Student: The target is the energy transducer TonB from Acinetobacter baumannii: PAMQQEYSKAQSTQVEHDDVVQVSSVDVLSFGGLDYDDRELKQQNRLVELRIRINEKGQPINIQLRQSSGIQSLDERVIQAARKSRFKPHKINGRAVTIVVDFPVQLKLNRGR

The starting minibinder is: SEEKRRWKEEAMGMMRELQKMKNRAKELLKKLGSEEIKDLIEIISIQFNNLKALLKSEEDKSPLVEQAKSSFRSIVEFFEEVMESQ

Predicted structure:
């Protein structure tokens, strides 16, 4: 689908909800510390999908859980990591704007172990 | 293993570069008081701690390692942009 486009290229065509722009991807400058081991994953890869509202400075200001990993403690840990994360400010015509992005976080087993 | 040793050397190199960037940013913060520089210092600190945590991991490969490398490159670019804008 069109949502698999590159991180750095945004589909910024219309301001949604007055001043908010929905984009397909965002450059991550730092993602907060996320630490887990395979035992916590209970033998399967996990996916958490967040909807993140990111201000003009690249700071997350609202995080909604869109898809749970199936494990509440992992979901909370991912949310806390996202809260501490920083993203590259998104600009339209040189002006930084607030955006919303659906942000997948994949937690993988180490298959070699 | 050689893979683990190479990752360790690479991560430590990135951490050294992040520390250098942070020190430079702190010196400019004293002179300019810029909120943008404060924000940059925080971003660098987060990434430094991420790399430190990954070095403690027993596992050799993960999406977190790849994300950390990508974020490091993005931080270098962003650092240069911020410094040029001052």
């Amino acid at each position: 689908p069109a949502m698999q486009q590159e991180y750095s290229k945004a589909q910024s065509t219309q301001v949604e909800h007055d001043d908010v722009v929905q984009v397909s991807s965002v450059d991550v400058l730092s993602f907060g510390g996320l630490d887990y081991d395979d035992r916590e994953l209970k033998q399967q890869n996990r996916l958490v999908e967040l909807r993140i509202r990111i201000n003009e400075k690249g700071q997350p200001i609202n995080i909604q859980l869109r898809q749970s990993s199936g494990i509440q403690s992992l979901d909370e840990r991912v949310i806390q990591a996202a809260r501490k994360s920083r993203f590259k400010p998104h600009k339209i015509n040189g002006r930084a704007v607030t955006i919303v992005v659906d942000f997948p976080v994949q937690l993988k087993l180490n298959r070699g172990r | 293993s050689e893979e683990k040793r190479r990752w360790k050397e690479e991560a430590m190199g990135m951490m050294r570069e992040l520390q250098k960037m942070k020190n430079r940013a702190k010196e400019l913060l004293k002179k300019l008081g810029s909120e943008e520089i404060k924000d940059l210092i925080e971003i660098i600190s987060i990434q430094f701690n991420n790399l430190k945590a990954l070095l403690k991991s027993e596992e050799d490969k993960s999406p977190l390692v790849e994300q950390a490398k990508s974020s490091f490159r993005s931080i270098v670019e962003f650092f240069e942009e911020v410094m040029e804008s001052q």

Tutor: All structures and binding outcomes here are computed from predicted complexes rather than measured.

Student: Take N to D at position 50, in binder helix 2, with F to W at position 78, in helix 3. N50 hydrogen-bonds to the target's F31 backbone, and F78 rests against its L29 and P89. How should this affect complex formation?

Tutor: It is predicted to be disfavoured, so the starting design remains the incumbent. D50 hydrogen-bonds to the target's S30 instead, and W78 keeps L29 but loses P89. The binder moves, gaining a salt bridge to K57 and losing one to R86. Tryptophan may be too bulky, but either edit could be responsible.

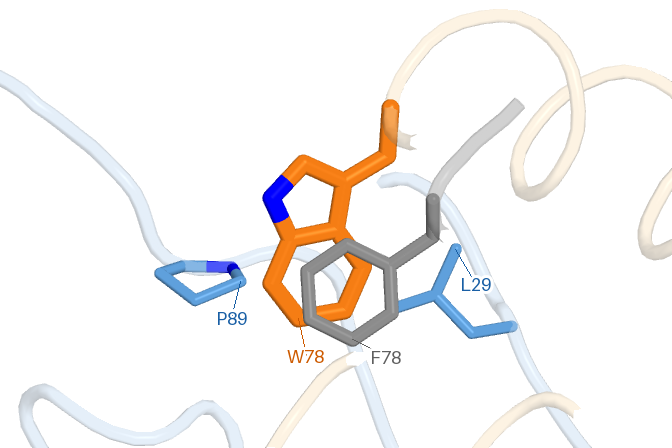
F to W at position 78 beside target L29 and P89, with the old side chain gray, the new one orange and target residues blue. Throughout, dashed lines are the polar contacts of just the one model drawn; a bond that most other predictions lack is treated as absent in the text.

Student: Q to D at position 47 changes a helix 2 residue that grazes the target's L29 and S30. Would dropping this variant mean missing a better predicted binder?

Tutor: No, it is expected to bind about the same, and Q47 stays. D47 settles against S30, and binder D60 gains a backbone hydrogen bond to target N110, but binder I75 loses L29. These changes may cancel.

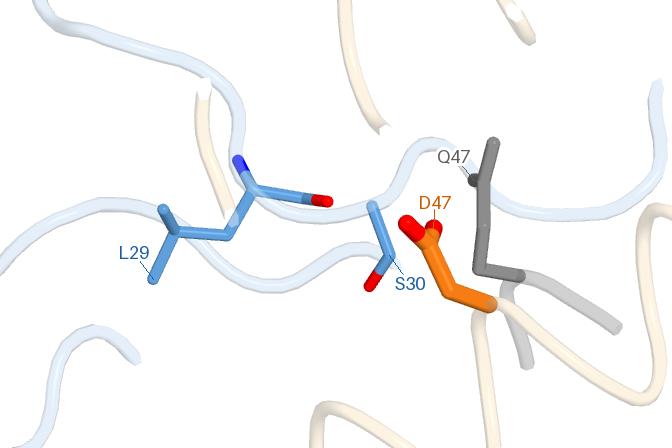
Q to D at position 47, with target L29 and S30.

Student: Now pair N to D at position 50 with F to Y at position 78, again replacing the contacts with target F31, L29 and P89. Is predicted binding unaffected?

Tutor: No, it is predicted to rise, and this variant becomes the incumbent. Y78 keeps L29 and P89 and adds the target's K88, while D50 only brushes S30 and F31. Binder E35 and E36 gain salt bridges to target K57 and K91. The tryptophan variant also has D50, so tyrosine is the better of those two rings here, perhaps because it reaches K88 without sacrificing P89. The contribution of D50 is not isolated.

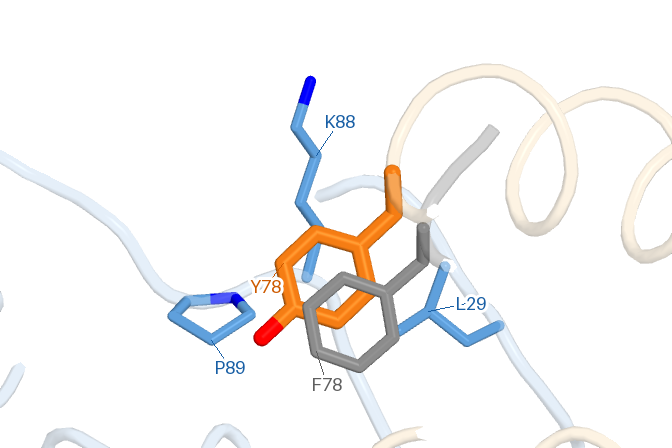
F to Y at position 78, with target L29, K88 and P89.

Student: K61, in a binder loop, forms a salt bridge with the target's D35. Is K to R at position 61 favourable?

Tutor: It is predicted to be neutral, and K61 stays. Arginine makes the same salt bridge, so one positive side chain apparently serves as well as the other.

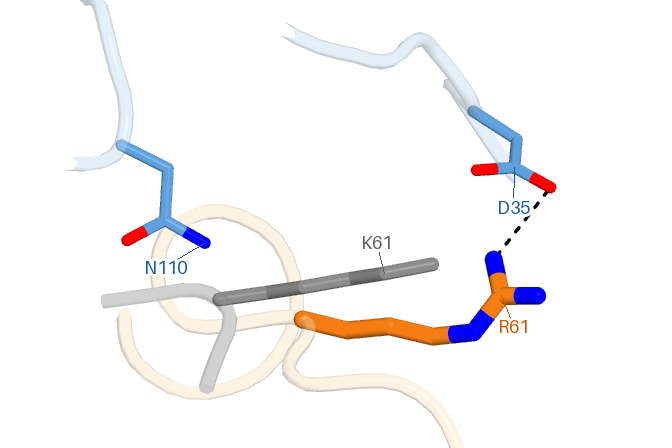
K to R at position 61, with target D35 and N110.

Student: Y78 lies against the target's L29, K88 and P89. Does Y to L at position 78 give a stronger predicted partner than the incumbent?

Tutor: No, the prediction is a much weaker one. L78 retains only L29, and the binder repositions, with new hydrogen bonds to the target's G33 and V28 backbones failing to compensate. Leucine is hydrophobic, but probably lacks the reach and flat face to cover K88 and P89 too.

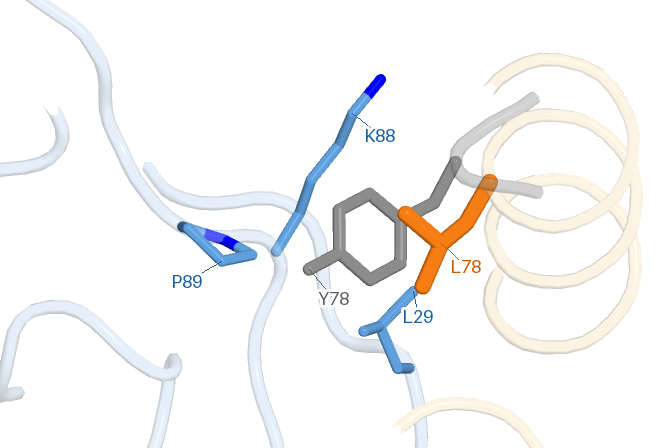
Y to L at position 78, with target L29, K88 and P89.

Student: I75, in binder helix 3, also touches the target's L29. What does I to K at position 75 do to complex formation?

Tutor: It is predicted to be strongly disfavoured. No reliable arrangement of the complex emerges, so new contacts cannot be read. Burying a charge against leucine is likely to be costly, since lysine would shed water without finding a partner.

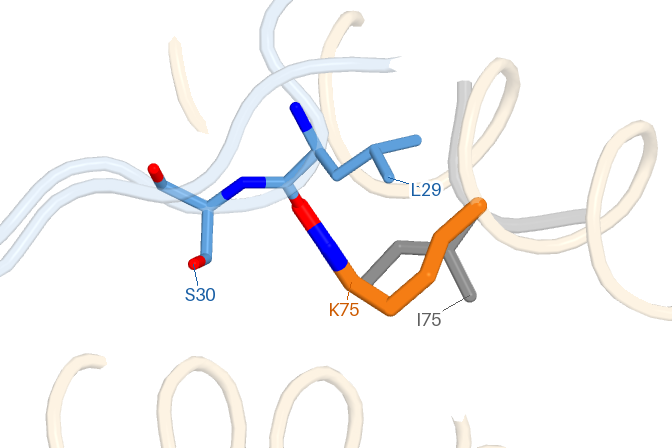
I to K at position 75, with target L29 and S30.

Student: P63, early in helix 3, sits against the target's K108 and N110. If I skip P to T at position 63, do I miss a better predicted binder?

Tutor: No, computed binding declines. T63 loses K108 and hardly reaches N110. Proline's ring may supply a compact contact surface while holding the start of the helix in shape.

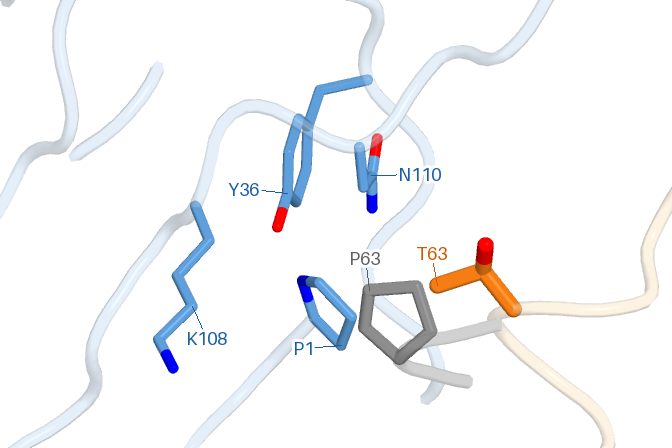
P to T at position 63, with target P1, Y36, K108 and N110.

Student: Y to A at position 78 removes the ring that meets target L29, K88 and P89. Would that leave modelled binding unchanged?

Tutor: No, it is predicted to drop sharply, and the binder has no dependable placement. Together with leucine, this suggests the site needs a ring's breadth, which a methyl group cannot provide.

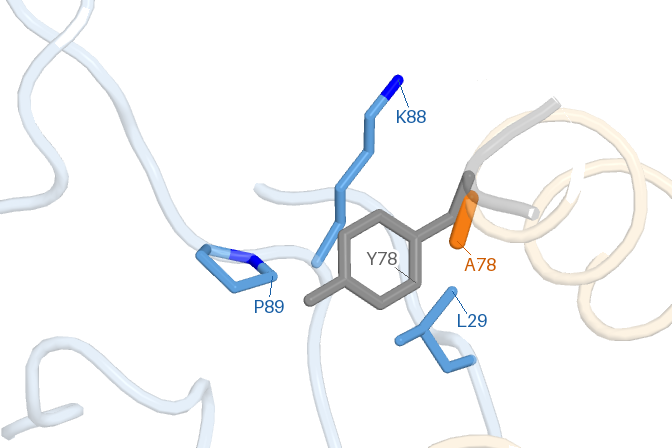
Y to A at position 78, with target L29, K88 and P89.

Student: S71, in helix 3, lightly touches the target's V28, L29 and S30. Is S to I at position 71 a favourable edit?

Tutor: No, it is predicted to be unfavourable. I71 does nestle against V28, L29 and F31, but the binder shifts, trading its salt bridges to K57 and K91 for backbone hydrogen bonds elsewhere. A branched side chain may crowd this spot, so more local contact need not mean a better overall fit.

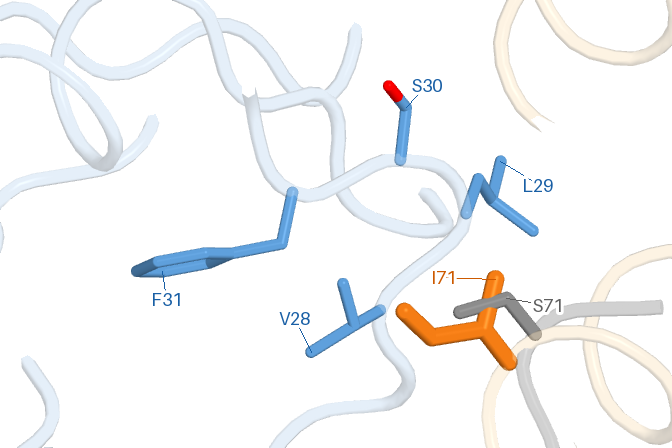
S to I at position 71, with target V28, L29, S30 and F31.

Student: Consider E to Q at position 42 with I to Y at position 75. In the incumbent, E42 on helix 2 just grazes target R86, and I75 meets L29. Is the predicted partner stronger?

Tutor: No, it is modelled as far weaker. Q42 has no lasting target contact, and Y75 touches L29 and S30. The binder moves, and its I43 loses both L29 and R86. Removing a negative charge near R86 or introducing a hydroxyl near L29 could be to blame, but this variant cannot separate them.

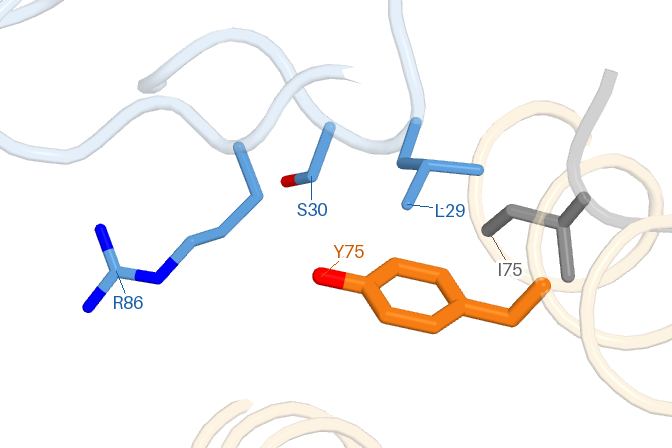
I to Y at position 75, with target L29, S30 and R86.

Student: What about complex formation with I to V at position 46 and P to R at position 63? I46, in helix 2, skims target S30 and R86, while P63 contacts K108 and N110.

Tutor: It is predicted to be disfavoured. The shorter V46 keeps no consistent contact, and R63 hydrogen-bonds to the target's Y36 as the binder resettles. Losing proline's contacts would fit the threonine result, though valine may contribute too.

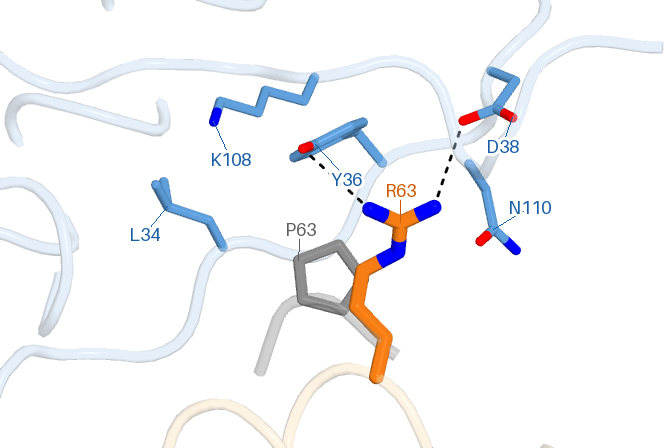
P to R at position 63, with target L34, Y36, D38, K108 and N110 and the old binder overlaid on the new pose.

Student: Q47 makes only a glancing contact with the target's L29. Would leaving out Q to E at position 47 cost me a better predicted binder?

Tutor: No, binding is expected to decline. E47 only skims L29 and S30, and the contacts do not really explain the loss. Aspartate was tolerated in the starting design, so negative charge alone is an incomplete answer.

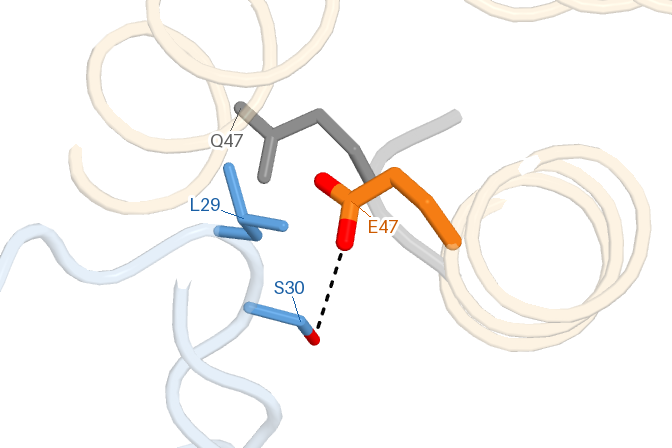
Q to E at position 47, with target L29 and S30.

Student: I to F at position 75 again replaces a side chain lying against target L29. Does predicted binding hold steady?

Tutor: No, it rises in the prediction, making this the incumbent. F75 still meets L29, but the binder adjusts: its I46 contacts S30, and its Q47 and K61 hydrogen-bond to the backbones of L29 and Y36. The salt bridges to K57 and K91 disappear, so they seem dispensable, and binder E77 is no longer near the like-charged target D27. A broad ring without lysine's charge or tyrosine's hydroxyl may seat better on L29.

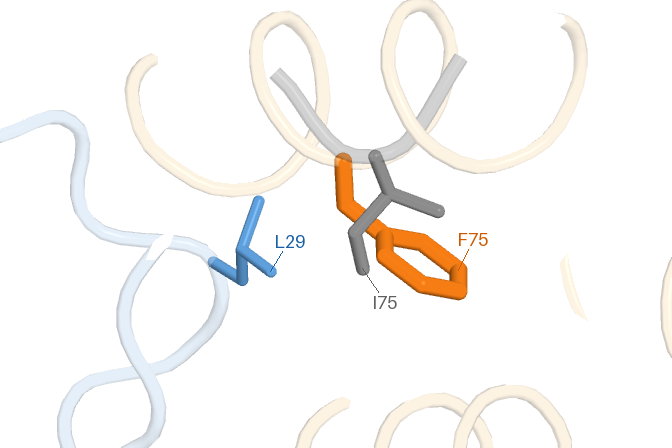
I to F at position 75, with target L29.

Student: K61 now holds both the target's D35 and its Y36 backbone. Is K to R at position 61 favourable in this setting?

Tutor: The prediction is neither favourable nor harmful, so K61 stays. R61 lies against D35 and keeps the salt bridge, but lacks the Y36 hydrogen bond, which apparently matters little.

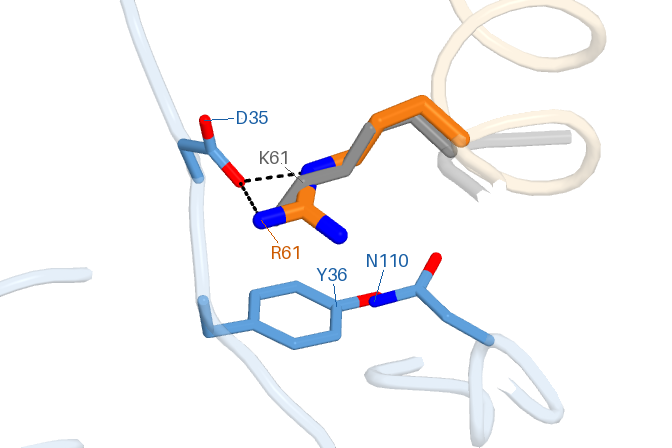
K to R at position 61, with target D35, Y36 and N110.

Student: K to I at position 61 removes the charge paired with D35 and the side chain bonded to Y36. Does the target get a stronger predicted partner?

Tutor: No, an equivalent one is predicted, and the incumbent stands. I61 merely brushes target N110, while binder D60 gains a backbone hydrogen bond there and L64 trades D35 for L34. Either these compensate, or the salt bridge is worth little, as is common near solvent.

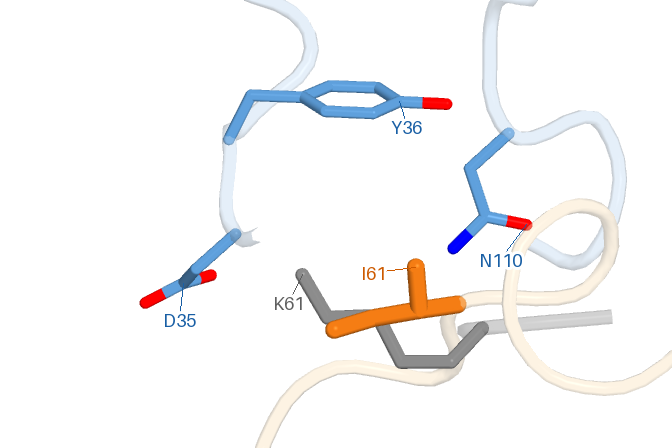
K to I at position 61, with target D35, Y36 and N110.

Student: I46 now rests on the target's S30. How does I to L at position 46 affect complex formation?

Tutor: It is predicted to be favoured, and this variant becomes the incumbent. L46 leans on the target's R86 instead, binder D50 contacts F31 and hydrogen-bonds to its backbone, and K61 reaches N110. Leucine branches farther from the backbone than isoleucine or valine, which may let it meet the nonpolar stem of R86 and seat helix 2 better.

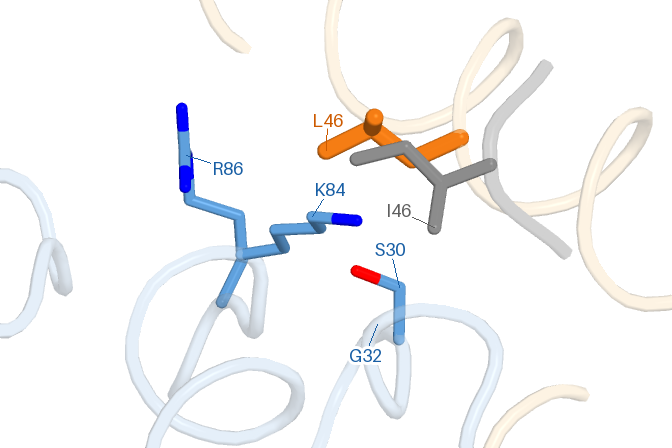
I to L at position 46, with target S30, G32, K84 and R86.

Student: E81, in helix 3, forms a salt bridge with the target's K88. Would dropping E to D at position 81 mean missing a better predicted binder?

Tutor: No, computed binding is about the same, and E81 stays. The shorter D81 scarcely reaches K88, suggesting that this salt bridge contributes little.

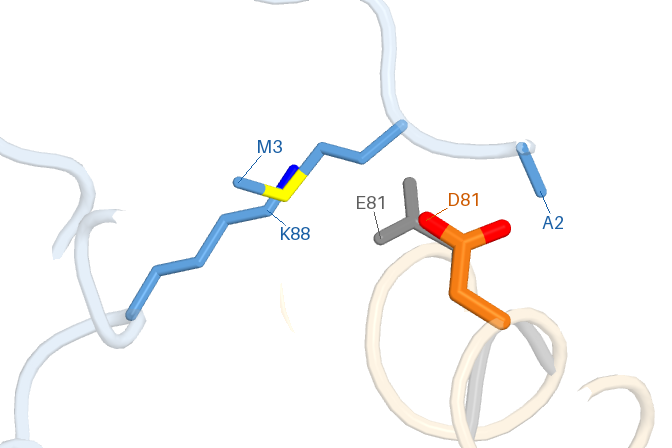
E to D at position 81, with target A2, M3 and K88.

Student: Which design is best overall?

Tutor: The incumbent carrying L46, D50, F75 and Y78. It has a confidently modelled interface and is predicted to bind far better than the start: SEEKRRWKEEAMGMMRELQKMKNRAKELLKKLGSEEIKDLIEIISLQFNDLKALLKSEEDKSPLVEQAKSSFRSFVEYFEEVMESQ

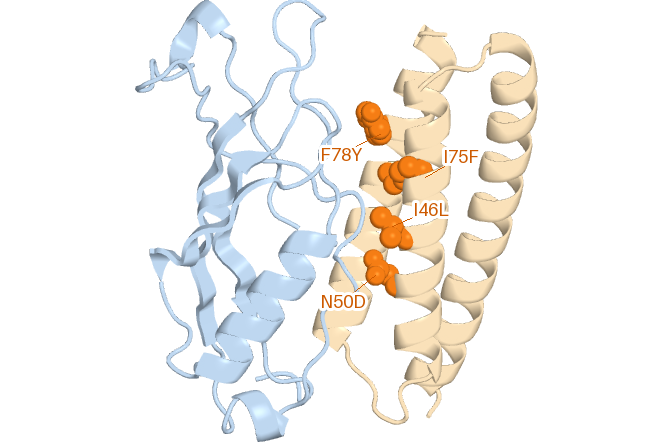
The whole final complex, with the target pale blue, the binder pale orange and side chains that differ from the start as orange spheres.

Student: What does this target want from a binder?

Tutor: The predictions favour nonpolar cover for the target's loop residue L29, supplied by binder I43, F75 and Y78, with tyrosine also spanning K88 and P89. They favour leucine at 46 against R86, a small serine at 71, and proline at 63 against K108 and N110. Binder Q47 and D50 hydrogen-bond to the target backbone at L29, F31 and G33, and E42 pairs with R86, though the separate value of D50 and E42 is untested. Positions 61 and 81 tolerate losing their salt bridges.

The predictions argue most strongly against lysine at 75, alanine or leucine at 78, and Q42 combined with Y75. They also disfavour isoleucine at 71, glutamate at 47, replacing P63, and W78 alongside D50.